The target is nucleoside 2-deoxyribosyltransferase from a Candidatus Aenigmatarchaeota archaeon.

Target sequence: MKVYISAPLAQSFKNENSEELIKLVNSIDLILKEFKIDTYMTYRDLLRWGKVTYNPITVHAKRNKEFQTADILLAVHPDEGIGPNITLGMAEAFKKPVIIVLNKNFDMDSLPGLIYQGFKEVTQCEIITYENIDELRKKLRKSIKTFLKK

Starting minibinder sequence: MSEAIQELEKIFDEYNVEEDVRNFARRMTPEDQKVALEIVRKMLARFDLNPEDFEYYLMPVLFYVDAASDDPEMSVETLTDIVLDFVAKDRAQ

Predicted structure:
Amino acid sequence: MKVYISAPLAQSFKNENSEELIKLVNSIDLILKEFKIDTYMTYRDLLRWGKVTYNPITVHAKRNKEFQTADILLAVHPDEGIGPNITLGMAEAFKKPVIIVLNKNFDMDSLPGLIYQGFKEVTQCEIITYENIDELRKKLRKSIKTFLKK
Amino acid sequence: MSEAIQELEKIFDEYNVEEDVRNFARRMTPEDQKVALEIVRKMLARFDLNPEDFEYYLMPVLFYVDAASDDPEMSVETLTDIVLDFVAKDRAQ
């Protein structure tokens, strides 16, 4: 099983929130690895944790290649970036299951929130909300046992 | 300044690690720095790494140790195995 992890890390890397987001995404990746699930994420696998300069042409080509072989999309804070929203559209088109991860403070009645609720009605999708990283870790471990390992 | 970060800095000097990576390590908690040092020592014992490869794989060590910080369900032993298996798998590709 391979999970494509999509997150807005390239846009957030250089401020306080980018370190918090990096910890969040890497915590998700670690839990998937704990369950022996292979993962792809652009920040780690193509940009080498920021050592490689962002090139939108190369990123797009690699996304298309790696997404097609992935079984599941895990989209972290898709409202915060363009790339994660592209992967949501791809998941719908390729009929891949989706997990969307959002902070509990995200406004589900906002335009993006209404779009994700509509997306959930027409796809195989789980939305995980969390207040803190400990809650996310617990919910994700549960979701892996019930949603991903079905 | 923890003893672990002082030992890490000596290793970073040997492998000519860049300042941005050093700064991330310096901002980690003393306990996370100790875990990172333990994993770095095992990585160097297991793999023959030139300076470029060392820094490349140092990044996942630091990031995954930070990511596991305060996770009661992730033991240091399990984290170490995950990180070293990741490095081994990546080098084989």
């Amino acid at each position: 099983m391979k999970v494509y992890i999509s997150a807005p890390l390239a846009q957030s890397f250089k401020n306080e929130n980018s370190e918090e987001l990096i910890k969040l995404v890497n915590s998700i990746d670690l839990i998937l690895k704990e369950f022996k699930i292979d993962t792809y994420m652009t920040y780690r696998d193509l940009l080498r944790w920021g050592k490689v300069t962002y090139n939108p042409i190369t990123v797009h080509a690699k996304r298309n290649k790696e997404f097609q072989t992935a079984d599941i999309l895990l989209a972290v804070h898709p409202d915060e970036g363009i790339g994660p929203n592209i992967t949501l559209g791809m998941a719908e088109a390729f009929k891949k299951p989706v997990i969307i991860v959002l902070n509990k403070n995200f406004d589900m009645d906002s335009l993006p929130g209404l779009i994700y609720q509509g997306f959930k009605e027409v796809t195989q999708c789980e939305i995980i909300t969390y207040e803190n990283i400990d809650e996310l870790r617990k919910k994700l471990r549960k979701s892996i046992k019930t949603f991903l390992k079905k | 300044m923890s003893e672990a970060i002082q030992e890490l800095e000596k290793i970073f000097d040997e492998y000519n690690v860049e300042e941005d990576v050093r700064n991330f390590a310096r901002r980690m908690t003393p306990e996370d720095q100790k875990v990172a040092l333990e994993i770095v020592r095992k990585m160097l014992a297991r793999f023959d790494l030139n300076p470029e490869d060392f820094e490349y794989y140092l990044m996942p060590v630091l990031f995954y140790v930070d990511a596991a910080s305060d996770d009661p369900e992730m033991s240091v032993e399990t984290l170490t195995d995950i990180v070293l298996d990741f490095v081994a798998k990546d080098r084989a590709q």

All structures and binding effects described here are computed predictions, and none has been measured.

The binder's loop residue Asp71 forms salt bridges with target Arg137 and Arg141, while its Leu79 touches target Leu30. After changing aspartate 71 to phenylalanine and leucine 79 to valine, how does the mutant compare with the template, our best design so far? It is predicted to bind far worse. Phe71 finds nonpolar neighbours, but the salt bridges vanish, as do nearby backbone hydrogen bonds, and Val79 loses Leu30. The new packing apparently cannot repay those losses.

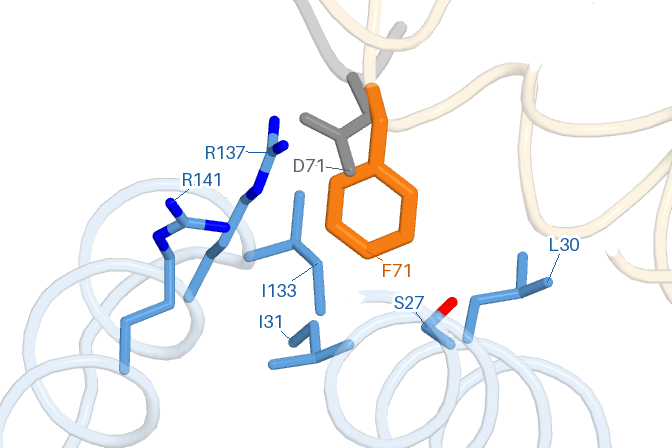
Aspartate 71 to phenylalanine near target Leu30, Ile133, Arg137 and Arg141, with the old side chain gray, the new one orange and target residues blue. The close-ups each come from a single predicted structure, whose polar contacts are dashed; only those that persist from model to model count as bonds in the text.

Binder Arg27 pairs with target Glu19, and binder Phe86 rests against target Arg44 and Trp49. Is binding gained or reduced with arginine 27 to leucine and phenylalanine 86 to leucine? Neither, by prediction, so the template stays. Leu27 has no lasting contact and Leu86 only grazes the target, suggesting that both original interactions are dispensable.

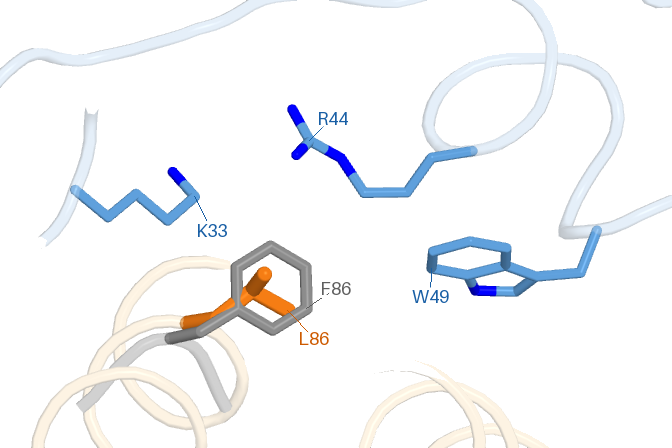
Phenylalanine 86 to leucine, with target Lys33, Arg44 and Trp49.

Binder Met59 touches target Trp49, and binder Ile82 meets target Leu30, Lys33 and Glu34. What do methionine 59 to phenylalanine and isoleucine 82 to phenylalanine do to affinity? They leave predicted affinity about where it was, and neither is kept. Phe59 adds contact with target Lys51, but Phe82 loses Leu30 and the binder's salt bridges to Lys51 disappear. Gains and losses may cancel.

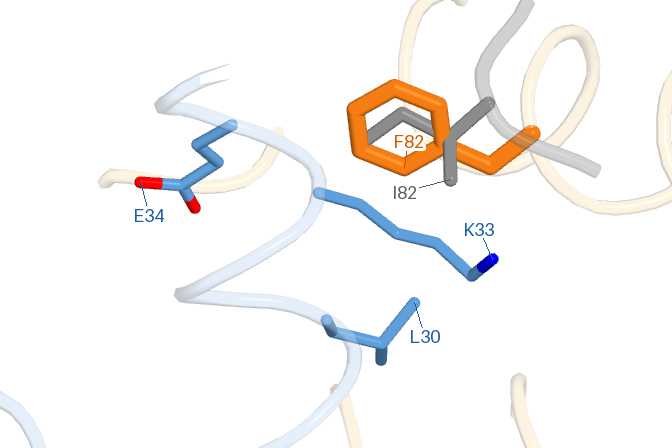
Isoleucine 82 to phenylalanine, with target Leu30, Lys33 and Glu34.

Beside the arginine-binding Asp71, binder Pro72 makes no steady contact with the target. What would you expect from aspartate 71 to glutamate and proline 72 to leucine? Expect weaker binding. Glu71 keeps the salt bridges and Leu72 stays clear of the target, so the contacts do not explain the drop. Perhaps the loop benefits from the shorter acid or from proline's rigidity.

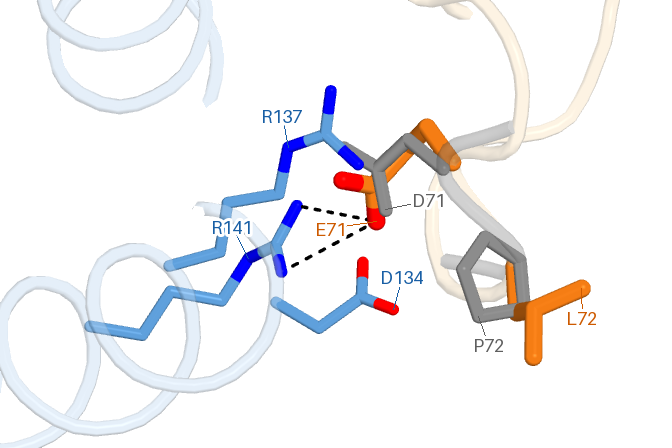
Aspartate 71 to glutamate and proline 72 to leucine, with target Asp134, Arg137 and Arg141.

Binder Ala67, in helix 4, sits against target Asn26 and Ser27, its backbone hydrogen bonding to Ser27 and Arg137. If we swap in alanine 67 to leucine, plus phenylalanine 86 to tryptophan beside target Arg44 and Trp49, does the binder hold on differently? Yes, its predicted hold weakens. Leu67 reaches target Lys23 but loses the Ser27 bond, binder Ser69 loses its bond to Arg137, and Trp86 trades Trp49 for Lys33. Bulk at 67 may push the backbone away, though the tryptophan could also contribute.

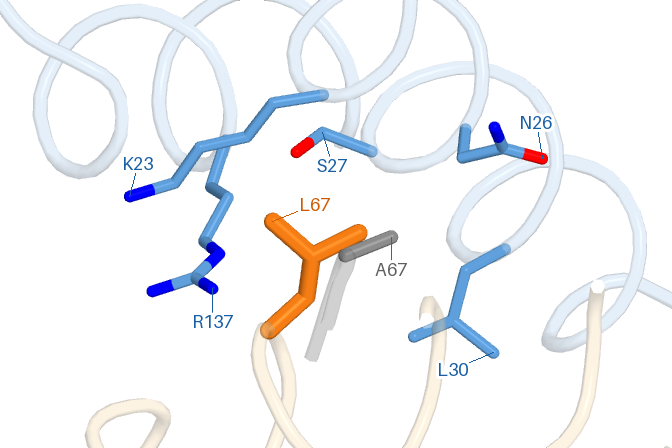
Alanine 67 to leucine, with target Lys23, Asn26, Ser27 and Arg137.

Binder Tyr64 touches target Asn26, Asp29 and Leu30 and hydrogen bonds to Asp29, one turn from Ala67 and its backbone bonds. Following tyrosine 64 to methionine and alanine 67 to glycine, how does the mutant compare? It is predicted to bind better and becomes the template. Met64 retains only the Leu30 contact, Gly67 keeps the backbone bonds, and binder Asp66 now reaches target Lys23. Slimmer residues may let helix 4 settle more comfortably, although neither change is tested alone.

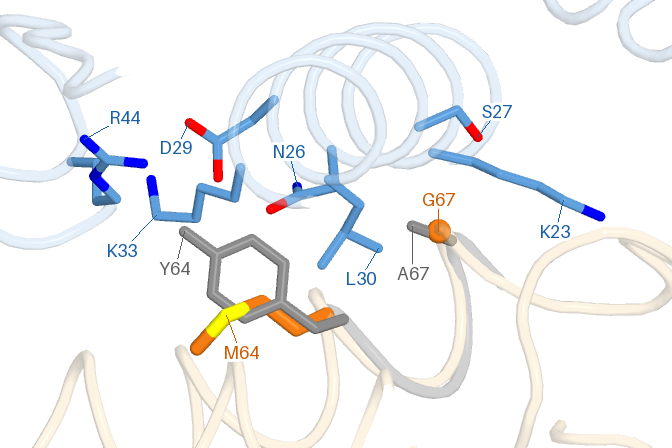
Tyrosine 64 to methionine and alanine 67 to glycine, with target Asn26, Ser27, Asp29 and Leu30.

Binder Phe63 lies against target Ile22 and Trp49, and Arg27 still pairs with target Glu19. Is binding gained or reduced with arginine 27 to aspartate and phenylalanine 63 to alanine? Greatly reduced, in the prediction. Asp27 puts a negative charge beside Glu19, and Ala63 no longer reaches Ile22. Since leucine was tolerated at 27, the likely cause is repulsion or lost aromatic packing, more than the missing salt bridge.

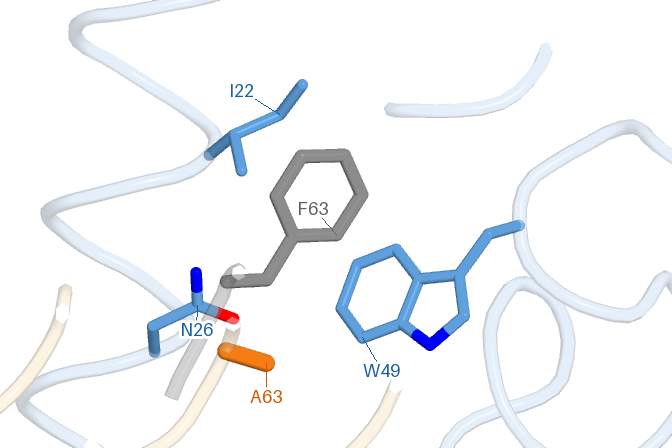
Phenylalanine 63 to alanine, with target Ile22, Asn26 and Trp49.

Binder Ala68 only brushes target Leu30 and Arg137, while Leu79 rests on Leu30. What do alanine 68 to threonine and leucine 79 to methionine do to affinity? They sharply reduce predicted affinity. No reliable bound arrangement emerges, so there are no new contacts to read. Branched threonine might crowd the end of helix 4, or methionine might fit Leu30 poorly.

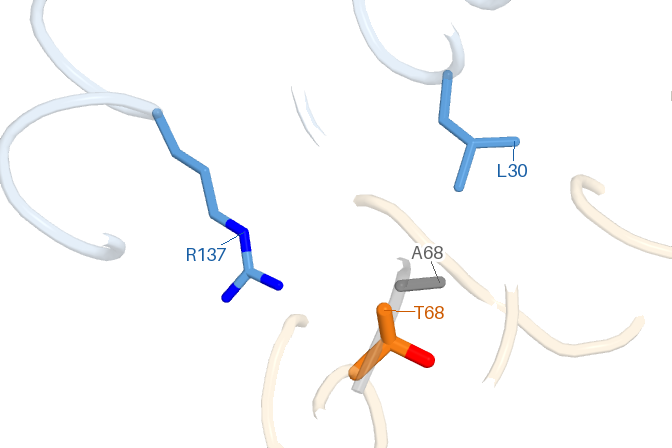
Alanine 68 to threonine, overlaid on the template's pose, with target Leu30 and Arg137.

Binder Glu73, in the loop after helix 4, lies along target Arg141, and Phe86 now touches only target Arg44. What would you expect from glutamate 73 to phenylalanine and phenylalanine 86 to tyrosine? Expect much weaker binding. The model cannot place this mutant with confidence. Removing an acid beside the target's arginines is a plausible cause, but tyrosine's added hydroxyl cannot be excluded.

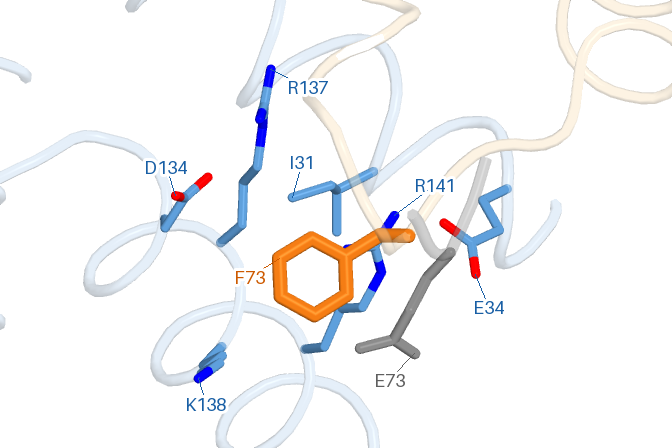
Glutamate 73 to phenylalanine, overlaid on the template's pose, with target Glu34, Arg137, Lys138 and Arg141.

In the same loop, binder Asp70 skims target Asp134 and Arg137. If we swap in aspartate 70 to glutamate, plus glutamate 73 to isoleucine beside Arg141, does the binder hold on differently? Yes, its predicted hold is far weaker, again with an uncertain placement. Both mutants that put a hydrophobic residue at 73 fare badly, hinting that its charge matters, though each carries a second change.

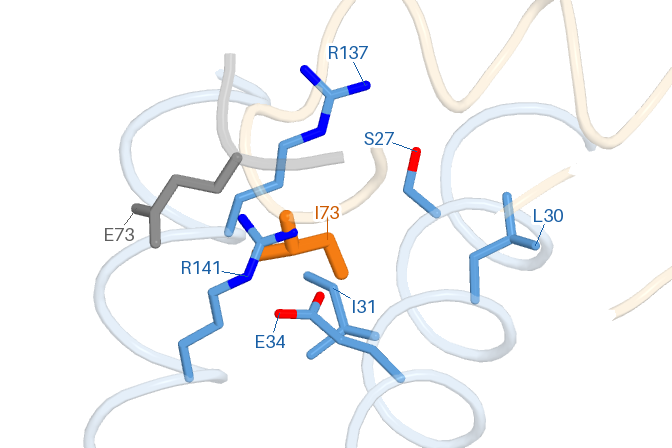
Glutamate 73 to isoleucine, overlaid on the template's pose, with target Glu34, Arg137 and Arg141.

In helix 4, binder Pro60 touches target Trp49 and Asp66 touches target Lys23. Following proline 60 to asparagine and aspartate 66 to histidine, how does the mutant compare? Its computed binding is better, making it the new template. Asn60 hydrogen bonds to Trp49 and meets target Arg44. His66 lies against target Ile22 and Lys23 and hydrogen bonds to the backbone of Glu19. Both plausibly help by combining packing with hydrogen bonding, and replacing proline may also relax the helix.

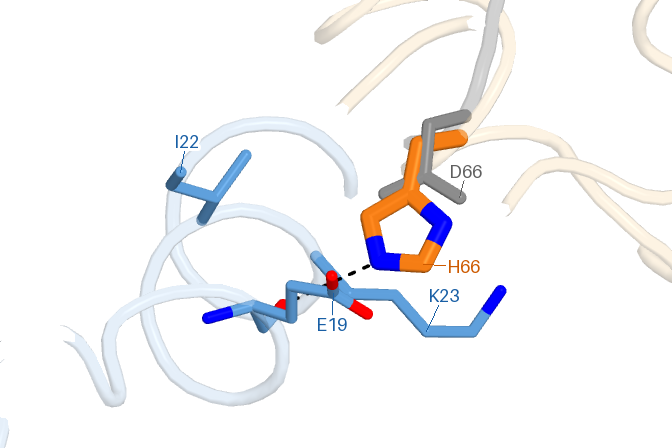
Aspartate 66 to histidine, with target Glu19, Ile22 and Lys23.

Binder His66 now spans target Glu19, Ile22 and Lys23, while Phe86 remains against Arg44. Is binding gained or reduced with histidine 66 to alanine and phenylalanine 86 to lysine? Predicted binding is greatly reduced. Ala66 merely grazes Lys23, and Lys86 leaves Arg44 for a faint contact with target Asp45. Losing the histidine's interactions probably hurts, although a positive charge near Arg44 could share the blame.

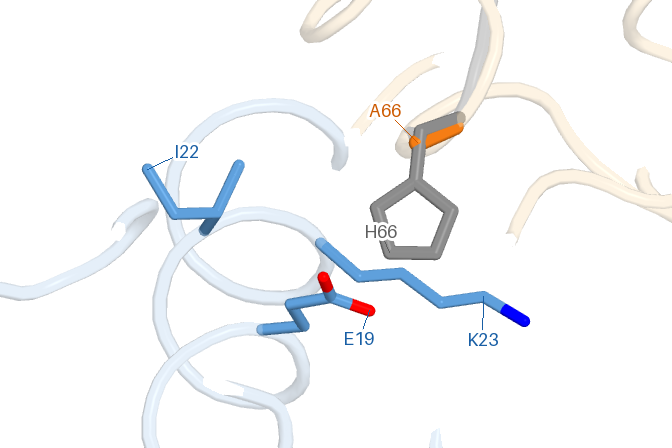
Histidine 66 to alanine, with target Glu19, Ile22 and Lys23.

Binder Glu18, in a loop, forms a salt bridge with target Lys51, and binder Glu52 scarcely reaches target Arg48. What do glutamate 18 to phenylalanine and glutamate 52 to aspartate do to affinity? They leave the prediction essentially alone, and the template stands. Both new residues touch those partners only lightly. The lost salt bridge seems to matter little, perhaps because binder Asp20 also pairs with Lys51.

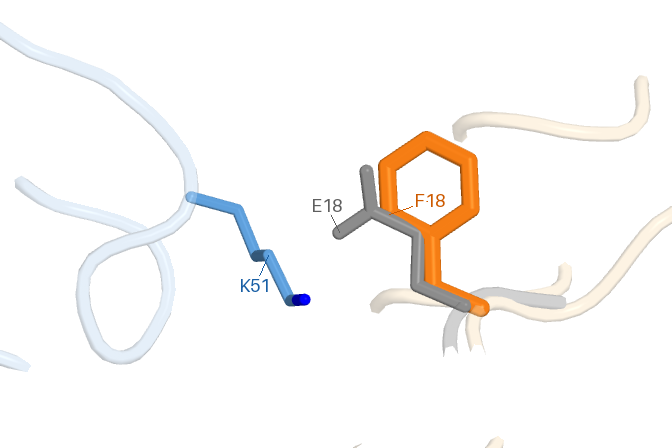
Glutamate 18 to phenylalanine, with target Lys51.

Binder Thr29 and Asn50 occupy loops with no lasting target contact. What would you expect from threonine 29 to serine and asparagine 50 to serine? Expect roughly unchanged binding, so neither is kept. The serines also stay off the interface, which probably explains the indifference.

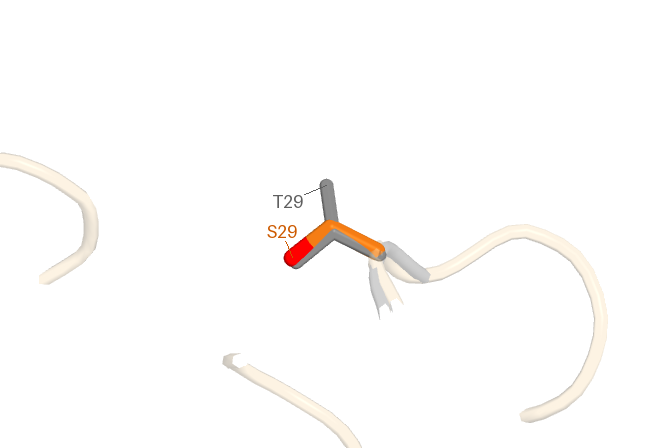
Threonine 29 to serine, with no target residue near enough to draw.

Binder Asp20 pairs with target Lys51, while binder Tyr56 touches target Arg44, Arg48 and Trp49 and hydrogen bonds to Arg44's backbone. If we swap in aspartate 20 to tryptophan and tyrosine 56 to tryptophan, does the binder hold on differently? Not really; the prediction is much as before, and the template stays. Trp20 trades its salt bridge for contact with target Phe13 and Lys14, and Trp56 keeps tyrosine's neighbours without the hydrogen bond. Added aromatic surface may simply offset the lost polar interactions.

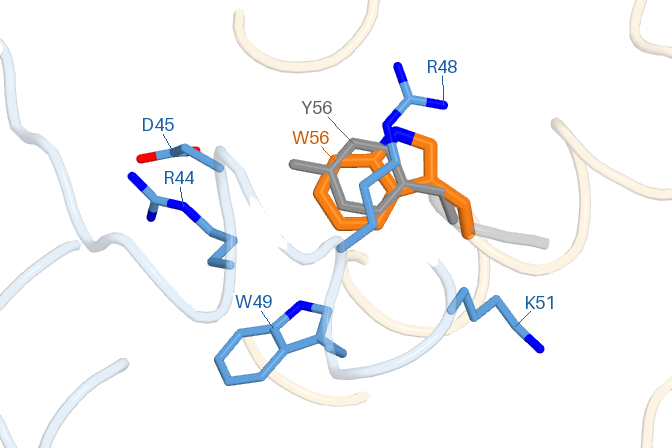
Tyrosine 56 to tryptophan, with target Arg44, Arg48 and Trp49.

The best design therefore carries proline 60 to asparagine, tyrosine 64 to methionine, aspartate 66 to histidine and alanine 67 to glycine. It has a confidently modelled interface and is predicted to bind far better than the start.

Final sequence: MSEAIQELEKIFDEYNVEEDVRNFARRMTPEDQKVALEIVRKMLARFDLNPEDFEYYLMNVLFMVHGASDDPEMSVETLTDIVLDFVAKDRAQ

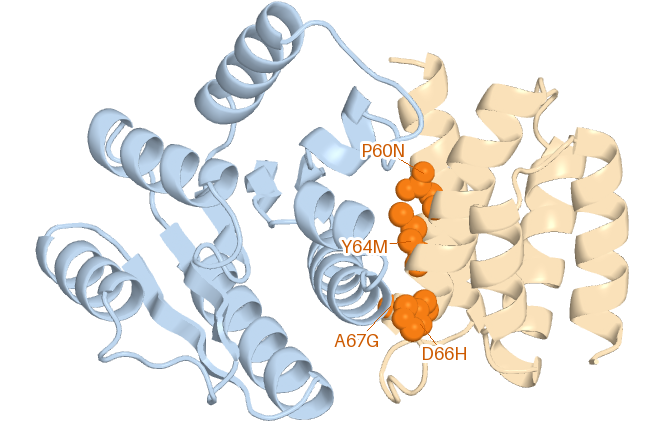
The final complex, with the target pale blue, the binder pale orange and the changed side chains as orange spheres.

What does this target want from a binder? With the caution that changes come in pairs, the predictions favor a closely seated helix 4. That means an aromatic at 63 against target Ile22 and Trp49, a slim hydrophobic residue at 64 against Leu30, and very small residues at 67 and 68. They also favor hydrogen-bonding side chains on this helix, with asparagine at 60 for Trp49 and histidine at 66 for the Glu19 backbone.

Beyond the helix, they favor acids facing target Arg137 and Arg141, specifically Asp71 and Glu73 in a loop retaining Pro72, along with Leu79 against Leu30. Individual salt bridges to target Lys51 and Glu19 appear negotiable. The things to avoid are bulk at 67 and 68, hydrophobic replacements in the acidic loop, stripping the rings from 63 or 66, and placing like charges beside target Glu19 or Arg44.